# Mutating a nanobody against a Flavobacterium STAS domain protein

The surface that this nanobody covered on its target, a STAS domain-containing protein from Flavobacterium, had two main parts: a strand near the N-terminus and a neighbouring helix. In the starting design, CDR3 ran along the strand, CDR2 lay against the helix, and CDR1 reached the helix and another strand. Every structure and binding effect described here was computed, and none was measured.

Target sequence: MALLITNNAGIFEINGSLNSQNATSLKNYFEALINESSFIVISLHHIIDLDKTGFQVIIALYKKALSKNKAFYIVGYQNQKVVELFKNEKLRFLLNNNAA

Starting nanobody: EVQLVESGGGVVQPGRSLRLSCAASGFTLRFNLMHWVRQAPGKGLEWIGNIVLKTMISYNPSLKSLVTISRDDSTNTLYLQMNSLRAEDTAIYYCARSHGYYVDEPDNRGNEAYWGKGTLVTVSS

The two are predicted to dock like this:
Amino acid sequence: MALLITNNAGIFEINGSLNSQNATSLKNYFEALINESSFIVISLHHIIDLDKTGFQVIIALYKKALSKNKAFYIVGYQNQKVVELFKNEKLRFLLNNNAA
Amino acid sequence: EVQLVESGGGVVQPGRSLRLSCAASGFTLRFNLMHWVRQAPGKGLEWIGNIVLKTMISYNPSLKSLVTISRDDSTNTLYLQMNSLRAEDTAIYYCARSHGYYVDEPDNRGNEAYWGKGTLVTVSS
Repeated sequence: MALLITNNAGIFEINGSLNSQNATSLKNYFEALINESSFIVISLHHIIDLDKTGFQVIIALYKKALSKNKAFYIVGYQNQKVVELFKNEKLRFLLNNNAA
Repeated sequence: EVQLVESGGGVVQPGRSLRLSCAASGFTLRFNLMHWVRQAPGKGLEWIGNIVLKTMISYNPSLKSLVTISRDDSTNTLYLQMNSLRAEDTAIYYCARSHGYYVDEPDNRGNEAYWGKGTLVTVSS
């Protein structure tokens, strides 16, 4: 399944498998978004697979937004694969439970 | 509902410039991948380029020097500027919205989901 970004009422949904083959392209898209927005919400609810490389890109984007004093919220608590990955990396606190 | 209305077409002399508009309603242009596509009489669809966000613009390499895609977020309107028009630029010009942005597709060609009605440009002396 191709990696697809959709916008649902201001929430940027990442659909598909995020891995080493597409991580750079995803990073480029969200870096452009970070440059032009002060508030970003991404959703990992519909990620099919998220490997270590994809995870590292998401964390790098989070850090980049922080360095620019921009809000970057990550949601995905309904996706157990995402929850387990963040938990295993001791970063579960980055997953927001309340964003729609 | 999603609606796209192209305008600005007409008869124009070779060598002249023309700016086409695409007024969008029912969604925000800025966060959606938008395309310009044209179809010359008796020919297939030819992708011109696309835009998403403020700085992510791609062009068909064969047309890159002749066209500029831009957007006015305050009026939710997409533009196509065409310069040094030639008879071969005679076509119906469409704006279209993709389902989304496919990050592993170089130009996201062929992912158009919602189309405008088109505006006819005739380049003729």

Residues are numbered sequentially along each chain, not by an antibody scheme. Each design was made from, and compared with, the best one so far, called the template.

## 1. Y101R

In the binder's CDR3, Y101 made a backbone-to-backbone hydrogen bond with target I5 and rested against target Y29. With arginine there, the design was predicted to bind far worse and was discarded. It had no reliable placement on the target. Arginine offers the same backbone groups, so the likely problem was trading an aromatic ring for a flexible, charged side chain.

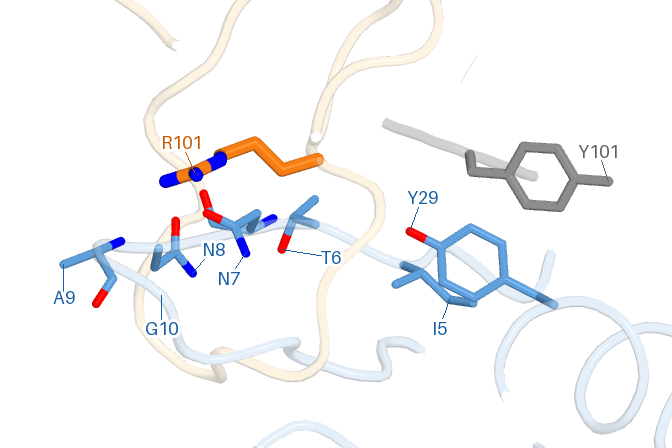
Y101R overlaid on the template's pose, with the old side chain gray, the new one orange, and target residues including I5, N7 and Y29 blue. These views use one predicted model apiece and draw its polar contacts as dashes; the description keeps to bonds found in a majority of the models.

## 2. L53E

L53, in CDR2, nestled among Y29, A32, L33 and E36 of the target helix. Glutamate was predicted to be very damaging, and the template stayed. No convincing complex emerged, plausibly because a negative charge had entered a largely nonpolar patch beside the acidic E36.

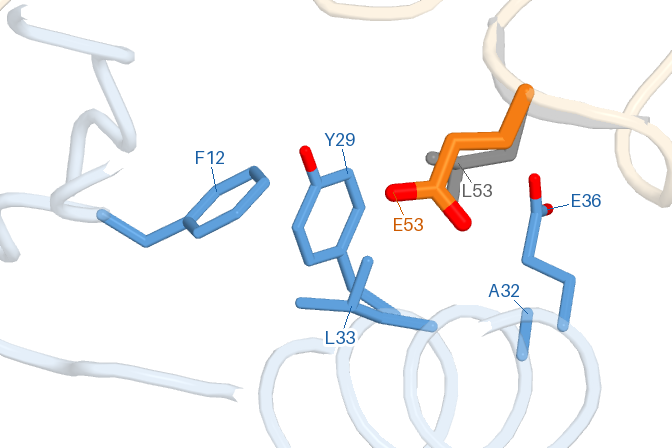
L53E overlaid on the template's pose, with target Y29, A32, L33 and E36.

## 3. V52P

The adjacent CDR2 residue, V52, leaned on target Y29. Proline was predicted to be helpful, and this design became the template.

P52 only grazed Y29, but contacts shifted elsewhere. Framework R71 replaced binder R30 as the salt-bridge partner of target E36, binder D73 came near that same negative charge, and binder D104 left target A2. Proline restricts the backbone, so it may have favored a loop shape that seated the binder better.

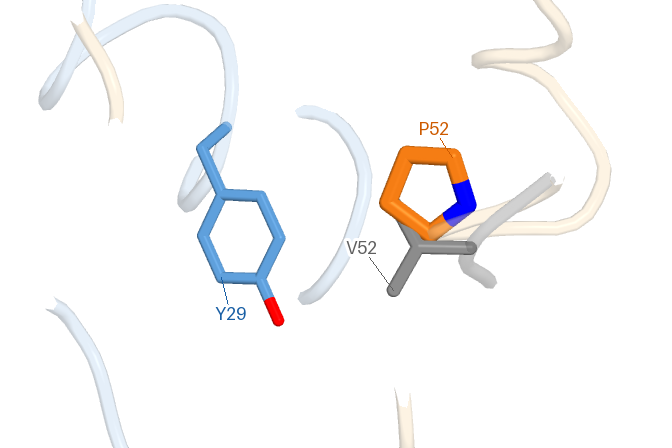
V52P beside target Y29.

## 4. L53V

This mutation shortened the binder leucine that touched target Y29, A32, L33 and E36. By the model, the design was far less likely to bind, so leucine was retained. Its position on the target was uncertain. Valine is also hydrophobic, but it branches closer to the backbone and probably could not reach across the patch.

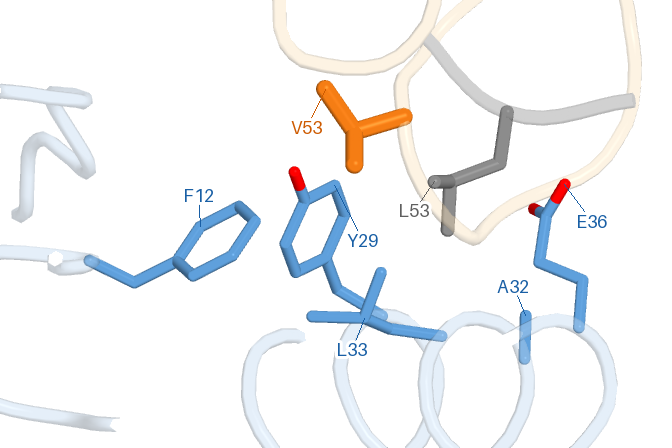
L53V overlaid on the template's pose, facing target Y29, A32, L33 and E36.

## 5. L53R

Arginine next replaced the same leucine against the target helix. The mutation was predicted to be very harmful and was dropped. No dependable binding arrangement was found. Although target E36 offered an opposite charge nearby, the cost of putting a charged group against nonpolar side chains probably dominated.

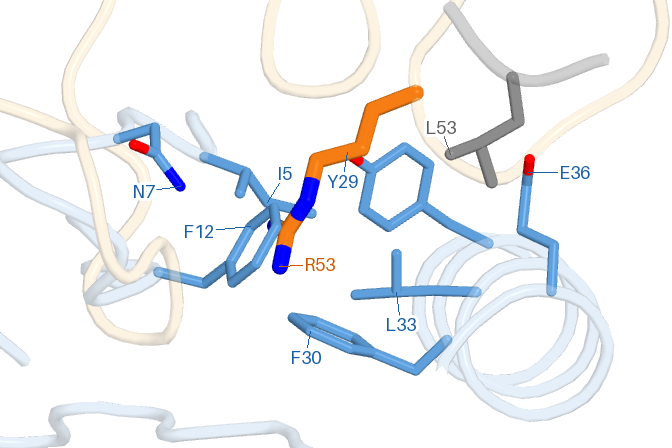
L53R overlaid on the template's pose, near target F12, Y29, L33 and E36.

## 6. L53W

Tryptophan put a large ring system where binder L53 met target Y29, A32, L33 and E36. Predicted binding was far worse, leaving the template unchanged. The model could not settle on a complex, perhaps because the rings were too bulky. Together with valine, this suggested that shape mattered here as well as hydrophobicity.

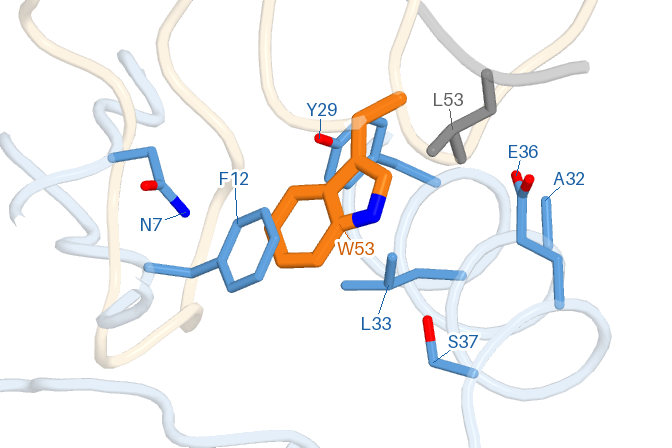
L53W overlaid on the template's pose, among target F12, Y29, A32, L33 and E36.

## 7. N108Q + E112P

Neither N108 nor E112, both in CDR3, had a lasting contact with the target. The pair was predicted to be tolerated, with binding about the same, and was not carried forward. The new residues also made no consistent contact, which may explain the lack of effect.

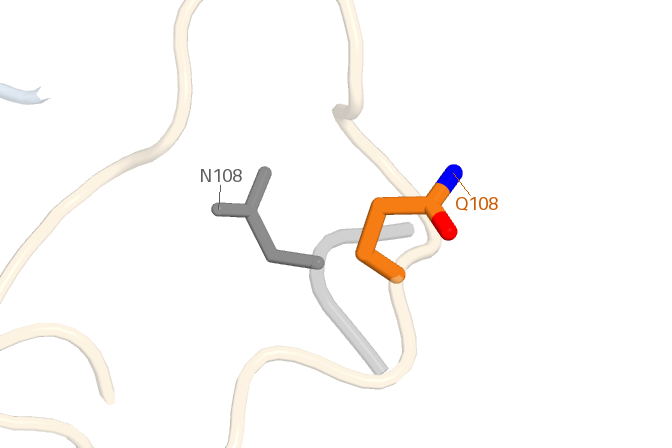
N108Q, with no target residue close enough to be drawn.

## 8. E105P

E105, also in CDR3, had no regular partner on the target. The proline design was predicted to bind better and took over as the template.

P105 rested on target A2, while binder D104 gained a backbone-to-backbone hydrogen bond with target L3 and a hydrogen bond to target N22. Proline may have steadied the loop in a shape that extended its pairing with the target strand.

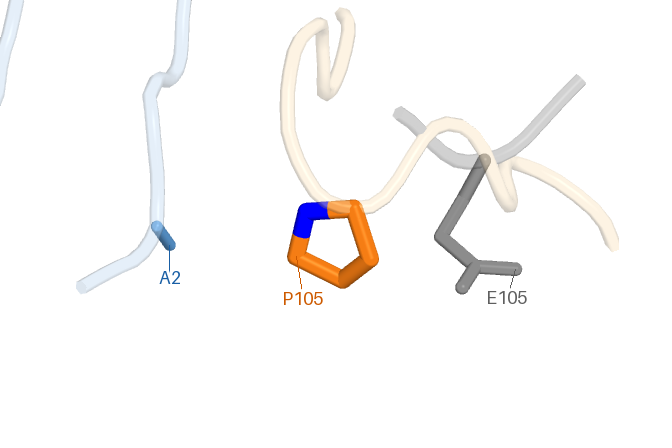
E105P near target A2, with the old binder overlaid on the new pose.

## 9. V103R

V103 of CDR3 paired its backbone with target L3 and packed against L3, I5, S25 and L26, bridging strand and helix. Arginine made binding far less likely, by the model, and was rejected. The binder could no longer be placed with confidence, probably because a long, charged side chain did not suit this mostly hydrophobic site.

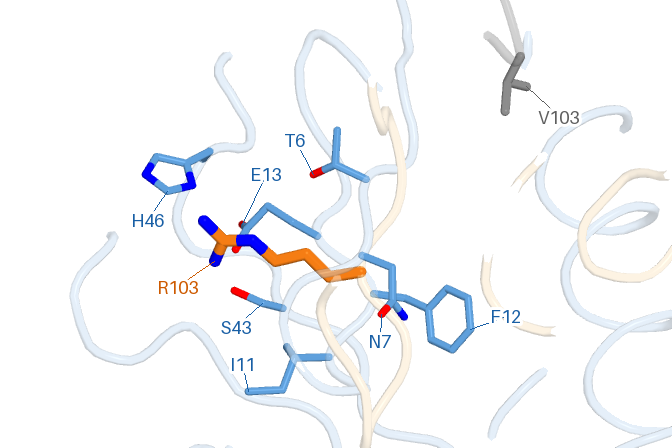
V103R overlaid on the template's pose, with target residues including T6, F12 and E13.

## 10. S58D + E112P

S58 in CDR2 and E112 in CDR3 both lacked persistent target contacts. Together, the mutations were predicted to be advantageous, and both entered the template.

Neither new residue engaged the target steadily, but binder H99 now packed against target T6, and binder Y101 against target I5. An indirect effect on loop shape was plausible. E112P had brought no gain alongside N108Q, but neither it nor S58D was tried alone, so the credit belonged to the pair.

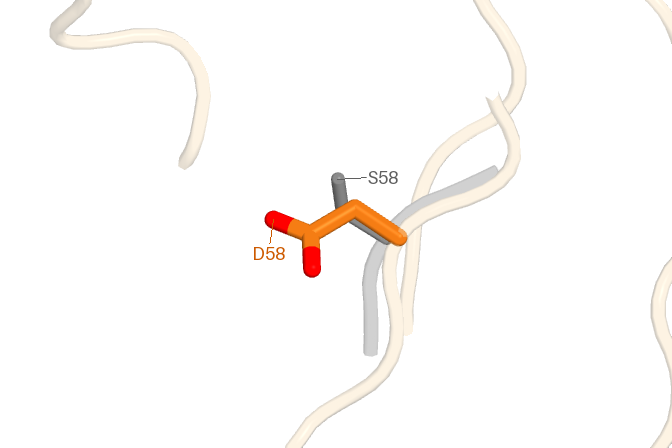
S58D, with no target residue near enough to be shown.

## 11. N32H

In CDR1, N32 made no sustained contact with the target. With histidine, the nanobody was predicted to bind better, and the mutation was kept. H32 merely brushed target N7, too little contact to explain the improvement.

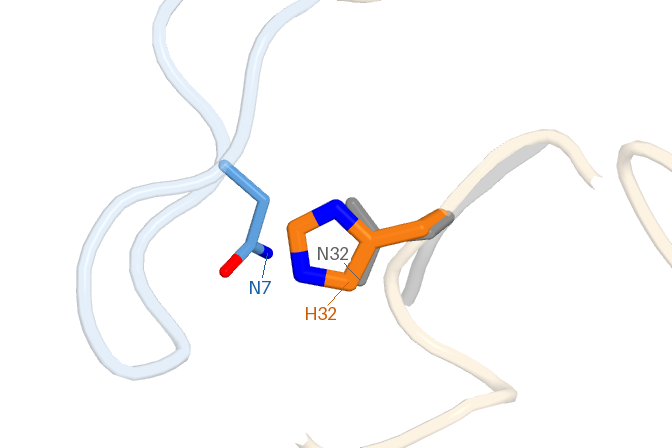
N32H beside target N7.

## 12. V103I

Isoleucine added a carbon to binder V103, which sat among target L3, I5, S25 and L26. The change was predicted to be harmless but no clear help, so valine stayed.

I103 kept those contacts and the backbone bond, and also reached target Y29. Binder H32 settled against target N7, while binder Y101 lost its packing on I5. The site apparently had room for a slightly larger hydrophobic residue, with gains and losses that may have cancelled.

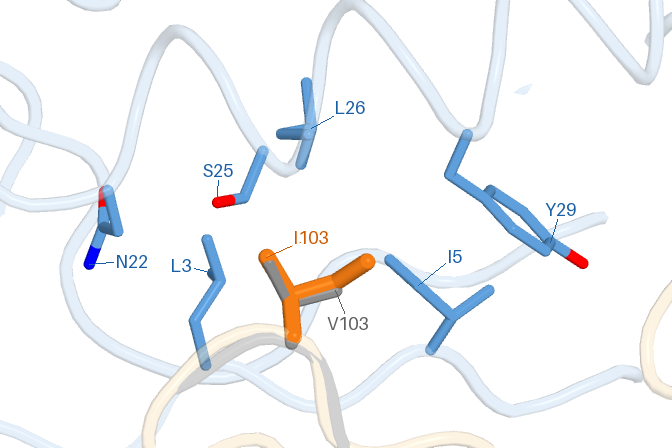
V103I among target L3, I5, S25, L26 and Y29.

## 13. H99F

H99 of CDR3 lay against target T6. Phenylalanine left predicted binding essentially unchanged and was not adopted. F99 touched target L4 as well as T6, and binder H32 packed against target N7. Added contact did not by itself make a better design.

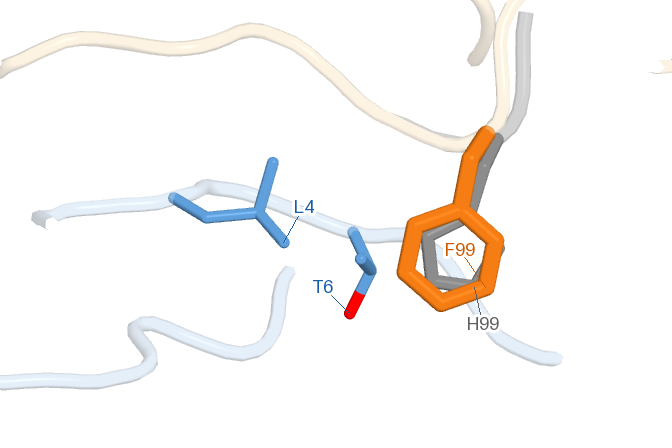
H99F with target L4 and T6.

## 14. R30Y

In the template, R30 of CDR1 only skimmed target S37. Tyrosine was predicted to be harmful, and arginine remained. Y30 formed a hydrogen bond to S37, so the direct contacts did not account for the loss. One possibility was that arginine's positive charge had helped near the acidic target E36, even without a salt bridge.

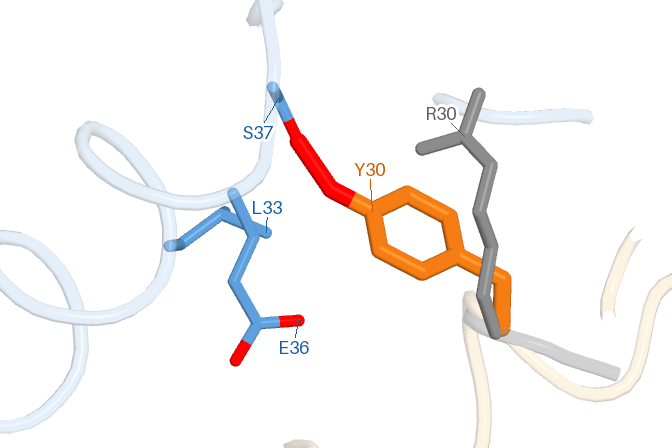
R30Y near target L33, E36 and S37.

## 15. Y101H

Binder Y101 now packed against both I5 and Y29 of the target, while keeping its backbone bond to I5. The histidine design was predicted to bind far worse and was set aside. It yielded no trustworthy complex. Histidine is aromatic, but its smaller, more polar ring probably could not replace the packing of tyrosine.

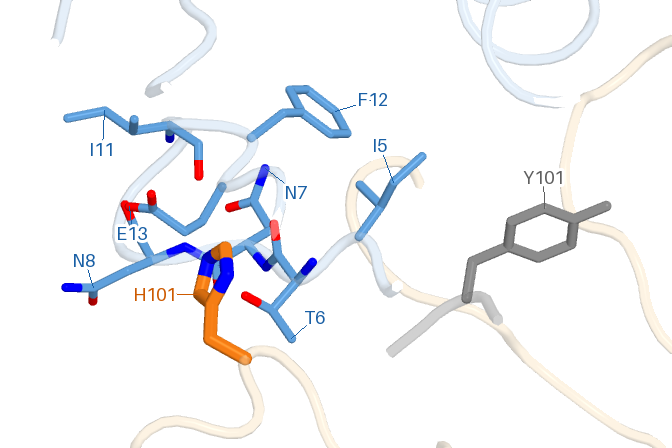
Y101H overlaid on the template's pose, with target residues including I5, N7 and F12.

## 16. Y101A

Alanine removed the ring of binder Y101, the residue lying against target I5 and Y29. This was predicted to be severely damaging, and the template kept tyrosine. Again the binding mode was unclear. As with arginine and histidine, the backbone could in principle still pair with the strand, suggesting that the tyrosine side chain helped hold it there.

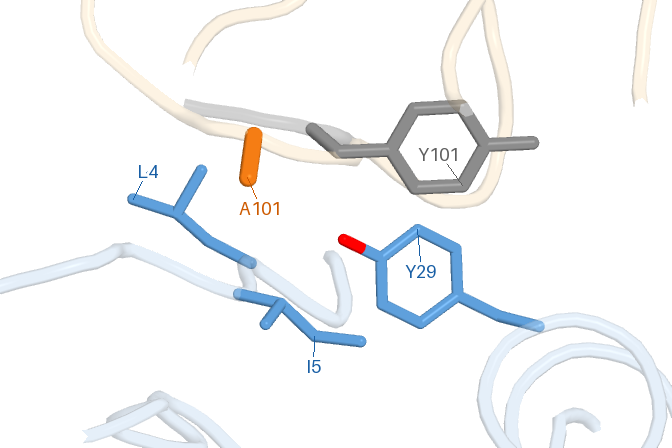
Y101A with target L4, I5 and Y29.

## The final design

The best design overall was design 11, carrying N32H + V52P + S58D + E105P + E112P. It was predicted to bind far better than the starting nanobody, with a confidently modelled interface.

Final nanobody: EVQLVESGGGVVQPGRSLRLSCAASGFTLRFHLMHWVRQAPGKGLEWIGNIPLKTMIDYNPSLKSLVTISRDDSTNTLYLQMNSLRAEDTAIYYCARSHGYYVDPPDNRGNPAYWGKGTLVTVSS

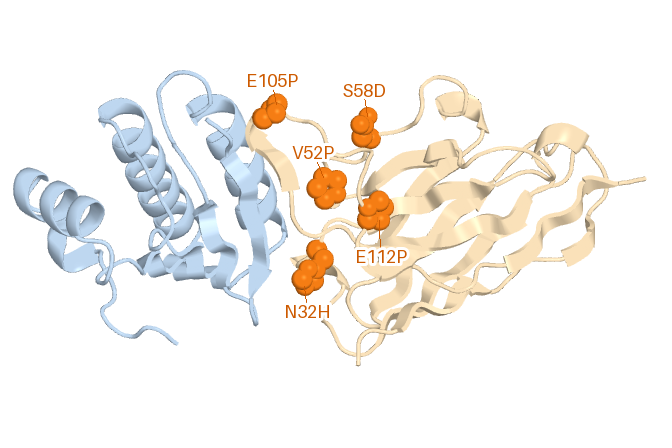
The whole final complex, with the target pale blue, the binder pale orange, and side chains that differ from the start as orange spheres.

## What this target wants from a binder

The predictions favored keeping three binder anchors. Position 53 needed leucine's medium-sized hydrophobic shape against target Y29, A32 and L33. Position 101 needed tyrosine, among the residues tried, against target I5 and Y29. Position 103 accepted valine or isoleucine between strand and helix. Binder F31, M56 and Y102 added packing, and K54 and R71 engaged target E36, though none of these was tested by mutation.

Predicted gains came from around the anchors: prolines at 52 and 105, histidine at 32, and S58D + E112P together. The favored arrangement paired the CDR3 backbone with target L3 and I5 while CDR2 covered the helix. The predictions argued against putting charge at any anchor, shrinking or enlarging L53, giving position 101 a smaller side chain, or exchanging R30 for tyrosine.